# Shaping a nanobody against an SH2 domain

An arginine stands out from a strand on the surface of this target, an SH2 domain-containing protein from Euteleosteomorpha. Two tyrosines share its strand, and leucine and isoleucine side chains lie nearby. The binder is a nanobody of 119 residues that meets this site with all three CDR loops.

Target sequence: MPNQQPWYHSNITRSKAEDLLSKAARDGSFLIRDSESIQGAYALCVLYQKCVYTYRILPSEHMKLSVQASEGVPIRFFSVLPELVDAYYNPNMGLVTHLQYSVQR

Starting nanobody: QVQLVESGGGLVQAGGSLRLSCAASGSVSRLSDMGWYRQAPGKQRELVAAILGLSLKQYADSVKGRFTISRDNAKNTVYLQMNSLKPGDTAVYYCNLKKVGPNFEEDYWGQGTQVTVSS

In silico complex, binder last:
């Protein structure tokens, strides 16, 4: 399912993701990649003010996904990555900036 | 700053059980990773069990089915229930807390508690 989405980058490293986002050069540019260390998890990578912010997307019990954003932000659960991405296009969801421009494969 | 206090170690016969506790004090997020590592003499410290973020549990293969990790978020305390203990489980057990942010990672470690399993 996620491999059908242009913002999903299977099997790329953290370093490659940071290179892609730096070349996109626009705040709010983002992509999702597989976690290098946690099976079943993903990384949401967002460019803001020339820095890449990488958030863990972890599976939970009931096979839901959540973003490890910041303390004090209500935890949201999503069944699939596209639902998560759609929600985080909205501002004030606890990321350094909301998602704005997908970085496509 | 975070301080970790372990308890519950000791000497036990093979086949027995122990329950380790680790209480975290200071500025602790409930989204922090908490877990247990162990180190036997002459070996490297290895992961035993961890809870990542809110609820994702990981176990070393050697302890699956015998050890159970749990956390009481209200007390910032993680527990390791160790059943069917074997002499090979003998080690110093260390509590670990990782604060994980988008651009940082910080580790905190307890002083360790000795677990000795006699045959």
């Amino acid at each position: 399912m996620p491999n059908q989405q242009p913002w999903y980058h299977s099997n790329i490293t953290r370093s490659k993701a940071e290179d892609l986002l730096s070349k996109a050069a626009r705040d709010g540019s983002f992509l999702i990649r597989d976690s290098e260390s946690i099976q079943g998890a993903y990384a949401l990578c967002v460019l803001y003010q020339k820095c890449v912010y990488t958030y863990r997307i972890l599976p939970s019990e009931h096979m839901k996904l959540s973003v490890q954003a910041s303390e004090g932000v209500p935890i949201r659960f999503f069944s699939v990555l596209p639902e998560l991405v759609d929600a985080y296009y909205n501002p004030n969801m606890g990321l350094v900036t909301h998602l704005q421009y997908s970085v496509q494969r | 700053q975070v301080q970790l206090v372990e308890s519950g170690g000791g000497l036990v016969q093979a086949g027995g059980s122990l329950r380790l506790s680790c209480a975290a004090s200071g500025s602790v997020s409930r989204l922090s990773d908490m877990g247990w590592y162990r180190q036997a003499p002459g070996k490297q410290r290895e992961l035993v069990a961890a809870i990542l973020g809110l609820s994702l549990k990981q176990y070393a293969d050697s302890v699956k089915g015998r050890f159970t990790i749990s956390r009481d978020n209200a007390k910032n305390t993680v527990y390791l229930q160790m059943n069917s203990l074997k002499p090979g489980d003998t080690a110093v057990y260390y509590c670990n807390l990782k604060k994980v942010g988008p651009n940082f990672e910080e580790d905190y470690w307890g002083q360790g508690t000795q677990v000795t399993v006699s045959s």

Every structure here comes from a model, and every effect on binding is computed from those structures rather than measured. Numbering is sequential along each chain and follows no antibody scheme. Each round makes substitutions in the nanobody and is compared with the running best, initially the starting design.

## CDR3 and the tyrosine strand

Q: Pro102 in CDR3 rests against target Tyr53 and Tyr55, and its backbone hydrogen-bonds to that of target Thr54. What does P102L do?

A: Predicted binding is weaker. Leucine still touches both tyrosines, but the hydrogen bond goes, as does the contact between binder Asn103 and target Tyr53. Proline's rigid ring may hold the loop in register with the strand.

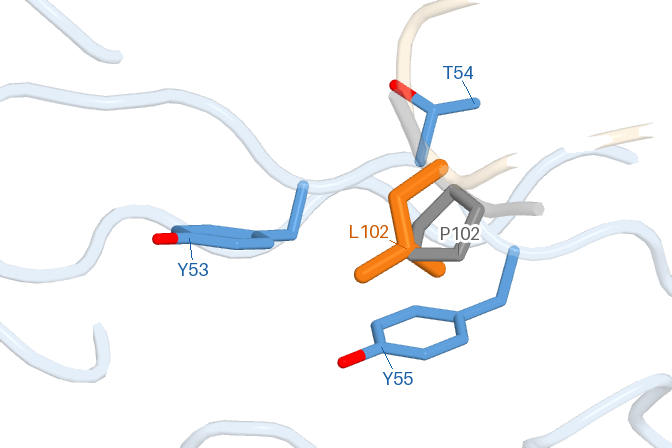
P102L beside target Tyr53, Thr54 and Tyr55, with the old side chain gray, the new one orange and target residues blue. Each close-up shows one of several predicted models, with close polar atoms joined by dashes; only those that persist from model to model count as bonds in the text.

Q: Next door, Asn103 leans on target Tyr53. How does N103W fare?

A: It is predicted to be tolerated, with no clear gain, so Asn103 stays. Tryptophan touches the same tyrosine, and its large ring apparently finds little else to use.

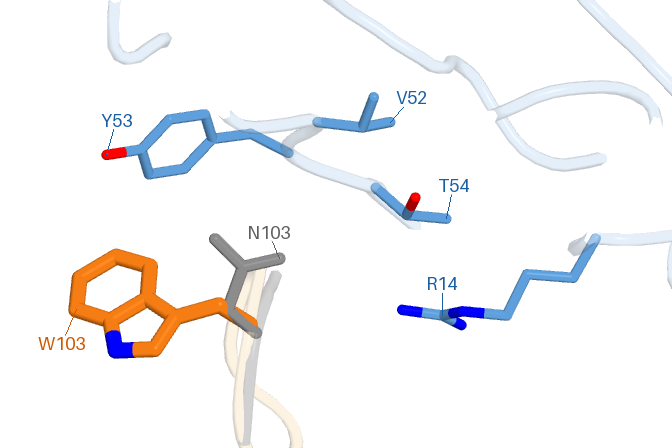
N103W with target Arg14, Val52, Tyr53 and Thr54.

## The CDR2 flank

Q: The binder's Leu56, in CDR2, lies against target Pro59. What follows from L56R?

A: The substitution is predicted to be severely damaging. Arginine gives up the proline contact and hydrogen-bonds to the backbone of target Gln39. That bond probably cannot repay the loss of nonpolar packing.

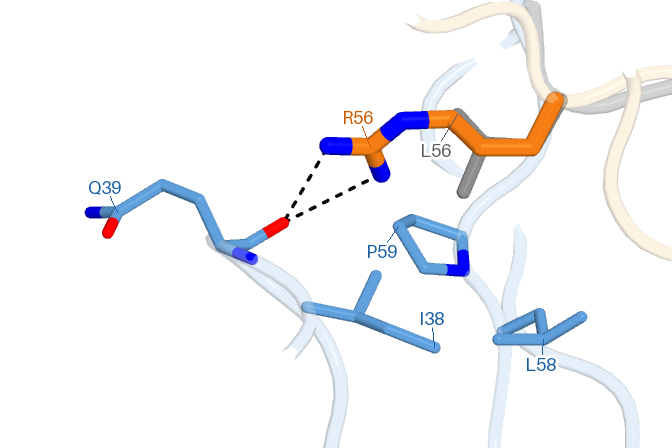
L56R among target Ile38, Gln39, Leu58 and Pro59.

Q: Ser55 of CDR2 only grazes target Ser60 and Glu61. What happens with S55A?

A: Predicted binding weakens, although alanine makes closer contact with Glu61. The contacts do not explain this, but a polar side chain may suit this polar edge better.

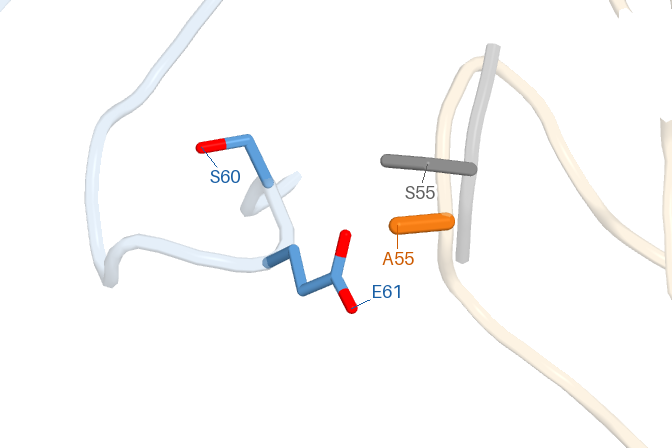
S55A next to target Ser60 and Glu61.

Q: Leu52, also in CDR2, sits against target Ile38. What is the effect of L52T?

A: Predicted binding is much weaker. Threonine scarcely reaches Ile38, and the nanobody shifts, bringing its Leu54 onto target Leu58. A shorter, more polar side chain probably leaves this hydrophobic spot poorly covered.

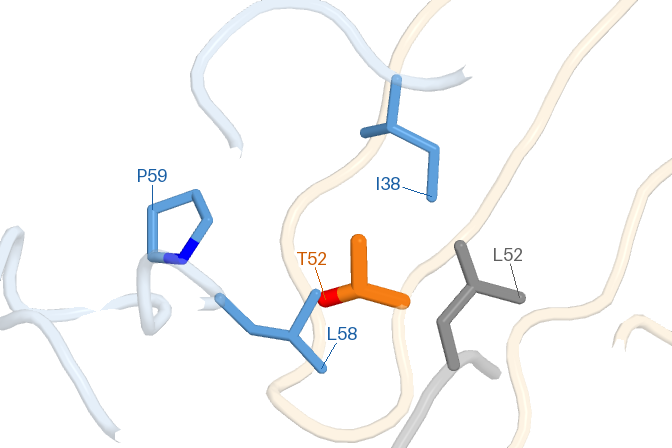
L52T with target Ile38, Leu58 and Pro59.

## The tip of CDR3

Q: Binder Pro102 still touches both target tyrosines and bonds to the Thr54 backbone. How does P102K compare?

A: It is predicted to be highly damaging. The model cannot place the nanobody with confidence, so there are no new contacts to interpret. A flexible, charged lysine is plausibly a poor substitute for a compact ring.

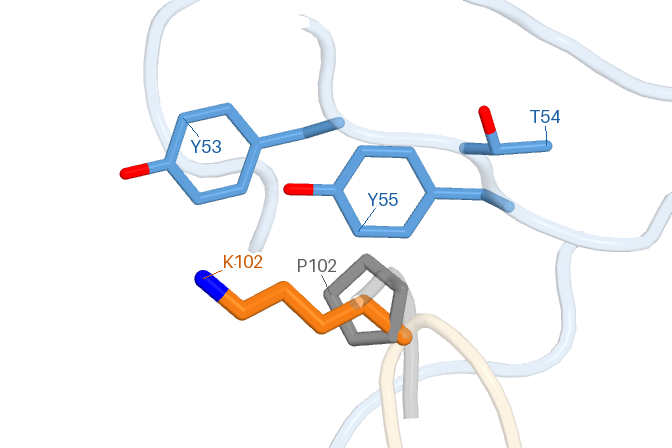
P102K near target Tyr53, Thr54 and Tyr55.

Q: And what of P102D, which puts a short acid at that same spot against the tyrosines?

A: Predicted binding is far weaker. Aspartate hydrogen-bonds to the backbone of target Thr54, and binder Arg30 gains a bond to the backbone of target Val73, but the packing against both tyrosines disappears. Polar bonds seem unable to replace proline's fit.

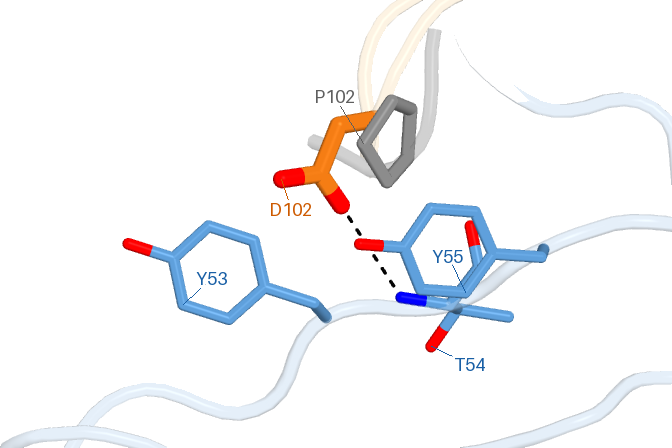
P102D alongside target Tyr53, Thr54 and Tyr55.

Q: Binder Asn103 still contacts target Tyr53. What does N103T bring?

A: This substitution is predicted to be advantageous and joins the running best. Threonine touches the same tyrosine, so the contacts offer no clear reason. Its branched shape may favor an extended backbone beside the target strand.

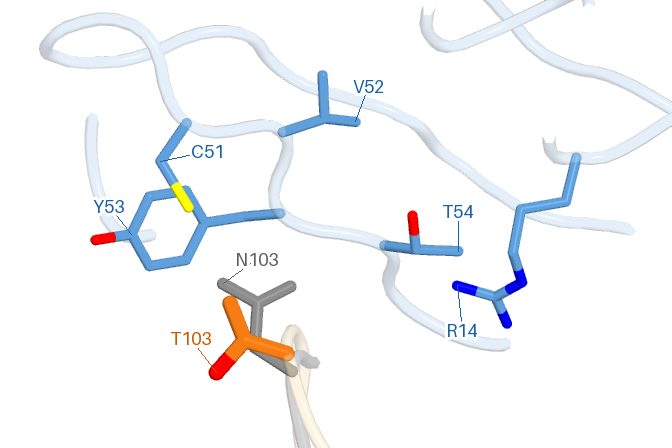
N103T with target Arg14, Cys51, Val52, Tyr53 and Thr54.

## CDR1 and the central arginine

Q: Ser32 in CDR1 just brushes target Gln68. What comes of S32D?

A: Predicted binding is stronger, and the running best now carries N103T and S32D. Aspartate has no lasting contact with the target, and binder Leu31 stops packing against Gln68. The gain may be indirect, through loop shape or added negative charge in the region of target Arg56.

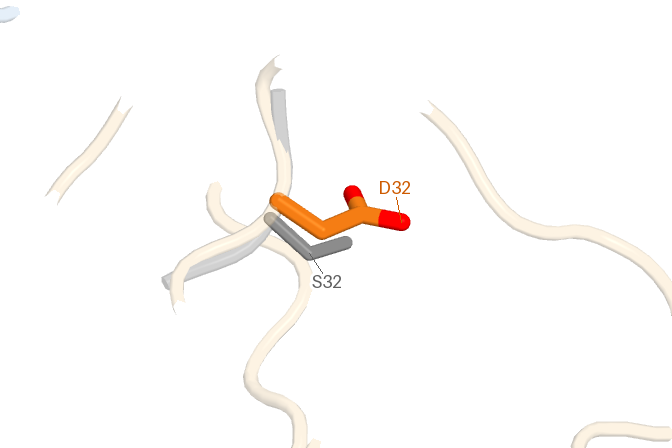
S32D, with no target residue close enough to be drawn.

Q: The neighboring Asp33 forms a salt bridge with target Arg56. Where does D33G lead?

A: To much weaker predicted binding. Glycine makes no stable contact, and the nanobody repositions. Its Lys98 meets target Ile38 and Arg56, and its Lys99 backbone bonds to Arg56. Meanwhile, binder Leu31, Leu54 and Val100 lose contacts with target Gln68, Phe77 and Arg56, respectively. The salt bridge probably anchors the whole arrangement.

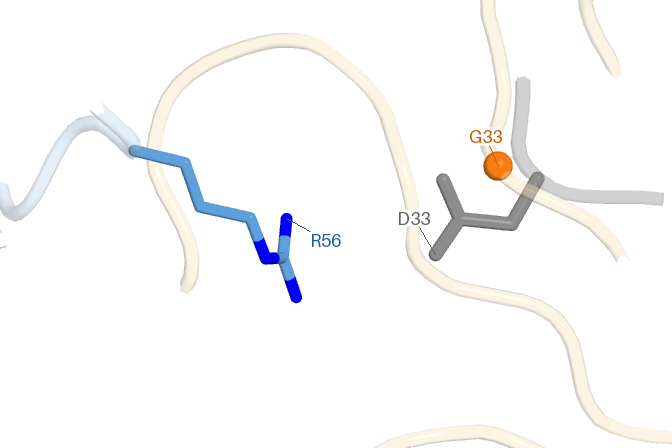
D33G opposite target Arg56.

## CDR3 along the strand

Q: With Asp32 and Thr103 in place, binder Pro102 keeps its tyrosine contacts and its bond to target Thr54. What does P102L do in this setting?

A: It is predicted to be very damaging, more so than before, and no reliable placement emerges. The cost of a substitution can evidently depend on the surrounding sequence.

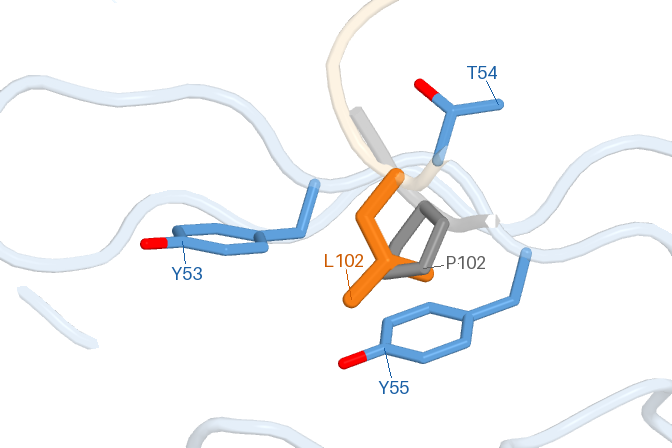
P102L in the updated nanobody, with target Tyr53, Thr54 and Tyr55.

Q: Binder Leu56 touches target Pro59, Val100 touches target Arg56, and Pro102 lies along the tyrosine strand. How do L56K, V100A and P102L fare together?

A: Predicted binding is far weaker, and the model settles on no trustworthy complex. P102L alone has a similar effect, so this round says little about the other two substitutions.

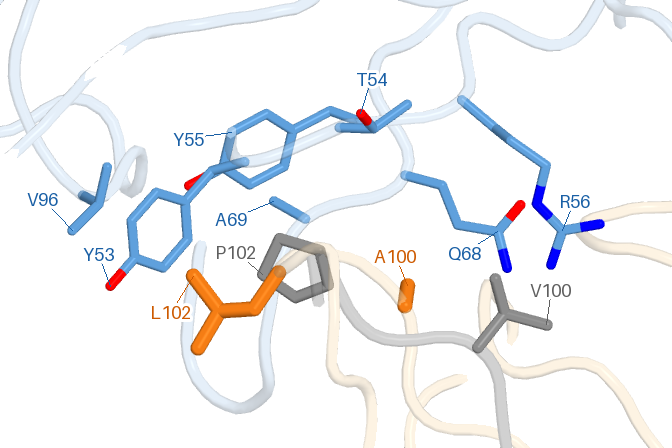
P102L and V100A amid target residues including Tyr53, Thr54, Tyr55, Arg56 and Gln68.

Q: P102Y sets an aromatic ring where the binder's proline meets target Tyr53, Thr54 and Tyr55. What is the result?

A: The substitution is predicted to be strongly damaging. Tyrosine keeps proline's contacts, touches target Ala69 and hydrogen-bonds to the backbones of Ala69 and Ser70. Yet binder Leu31, Leu54 and Thr103 part from target Ile75, Phe77 and Tyr53, respectively. Fitting the larger residue seems to disturb all three loops.

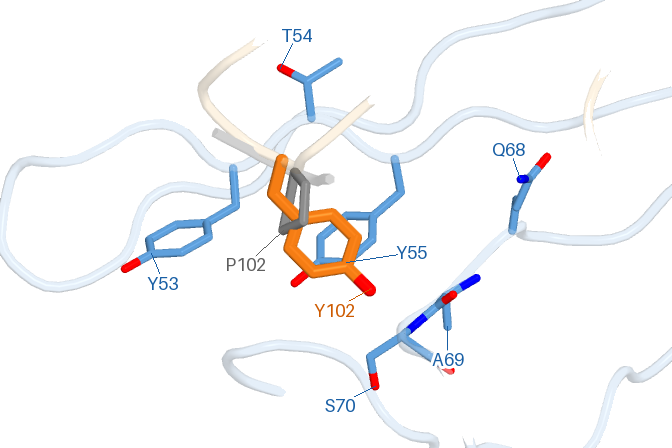
P102Y with target Tyr53, Thr54, Tyr55, Gln68, Ala69 and Ser70.

Q: Val100 in CDR3 rests against target Arg56. What does V100L change?

A: Predicted binding is weaker. Leucine still touches the arginine, but binder Leu31 loses its backbone bond to target Gln68 and its contact with Ile75, while binder Leu54 leaves target Phe77. The longer side chain may nudge the other loops away.

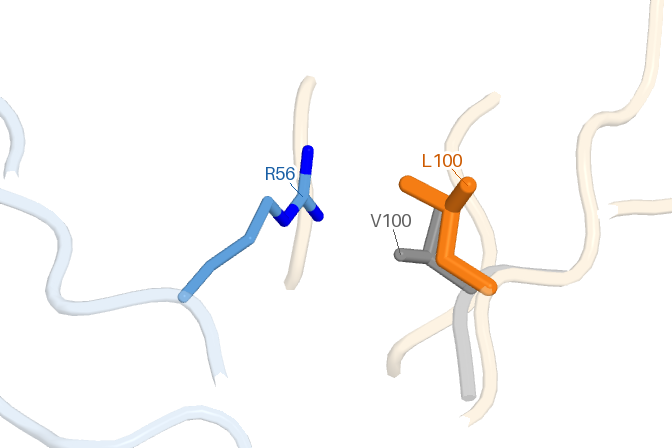
V100L against target Arg56.

## CDR1 and CDR2 beside the target loop

Q: Binder Ser29 hydrogen-bonds to target Glu71, Leu52 contacts target Ile38, and Leu54 covers target Ile75 and Phe77. What do S29Y, L52I and L54P do as a set?

A: The set is predicted to be damaging. Tyrosine lies against target Ser70 and Glu71 without the hydrogen bond, isoleucine touches target Ile38 and Leu58, and proline only skims Leu58. Lost hydrophobic cover at binder position 54 is a plausible cause, though no substitution is isolated.

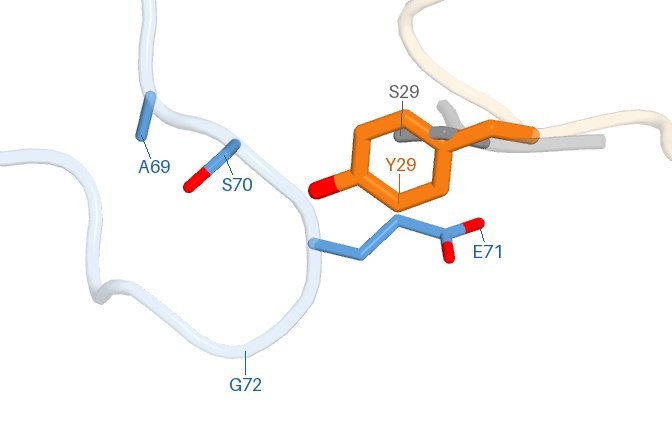
S29Y by target Ala69, Ser70, Glu71 and Gly72.

Q: Gly53 in CDR2 makes only faint contact with target Arg56, Leu58 and Gln68. How does G53W perform?

A: It is predicted to be tolerated, about level with the running best, and is not kept. Tryptophan spreads over target Leu58, Ser66, Val67, Gln68 and Ile75. Binder Leu31 trades target Ile75 for Glu71, binder Leu56 gains target Leu58, and binder Leu54 loses target Phe77. Gains and losses seem to cancel.

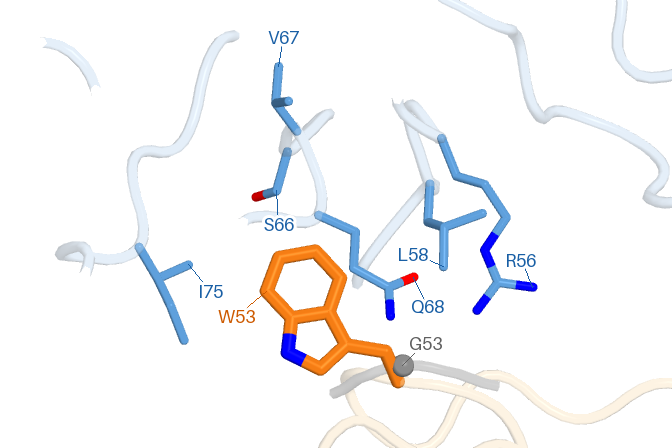
G53W among target Arg56, Leu58, Ser66, Val67, Gln68 and Ile75.

Q: Binder Ser29 bonds to target Glu71, while Gly53 hovers near target Arg56, Leu58 and Gln68, and Ser55 near target Ser60 and Glu61. What follows from S29T, G53N and S55N together?

A: Predicted binding is stronger, and all three enter the running best. Binder Asn53 nestles against target Gln68 and Ala69 and hydrogen-bonds to the Ala69 backbone, whereas Thr29 and Asn55 make no persistent contact. Binder Leu31 moves from target Gln68 and Ile75 to Ala69 and Ser70, and binder Leu54 exchanges target Phe77 for Ala69. A closer fit around Ala69 may explain the gain, but the credit belongs to the group.

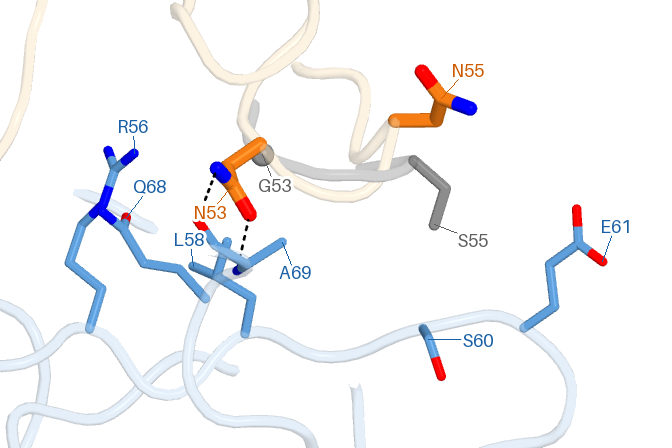
G53N and S55N with target Arg56, Leu58, Ser60, Glu61, Gln68 and Ala69.

## What this target wants

The overall best carries S29T, S32D, G53N, S55N and N103T. Its interface is modelled with confidence, and its predicted binding is much stronger than that of the start.

Final nanobody: QVQLVESGGGLVQAGGSLRLSCAASGSVTRLDDMGWYRQAPGKQRELVAAILNLNLKQYADSVKGRFTISRDNAKNTVYLQMNSLKPGDTAVYYCNLKKVGPTFEEDYWGQGTQVTVSS

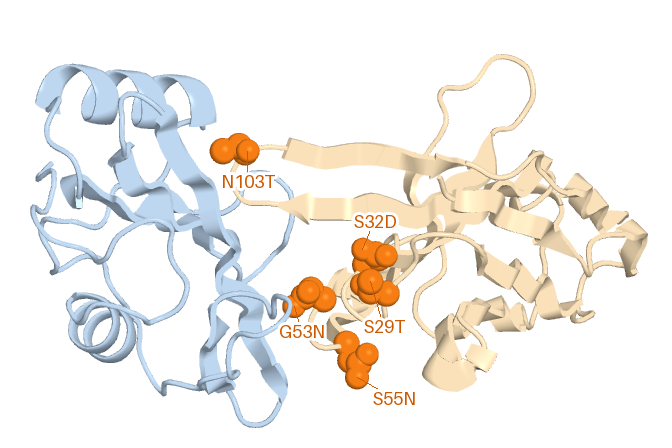
The whole final complex, with the target pale blue, the binder pale orange and side chains that differ from the start as orange spheres.

The predictions favor an aspartate at binder position 33 to pair with target Arg56, and a compact valine at 100 against the same arginine. Along the tyrosine strand, they favor proline at 102, bonded to the target's Thr54 backbone, followed by threonine at 103.

In CDR2, the favored side chains are hydrophobic: Leu52 against target Ile38, Leu54 against target Leu58, Ala69 and Ile75, and Leu56 against target Leu58 and Pro59. Binder Leu31 and Asn53 meet the target loop around Ala69, although the asparagine is tested only alongside Thr29 and Asn55. Binder Asp32 is favored without any steady contact.

The predictions argue against replacing Pro102, removing Asp33, lengthening Val100, putting alanine at 55, or swapping Leu52 and Leu56 for polar or charged residues. Large aromatic side chains bring no predicted gain where they are tried, and added contacts count for little when they displace existing ones.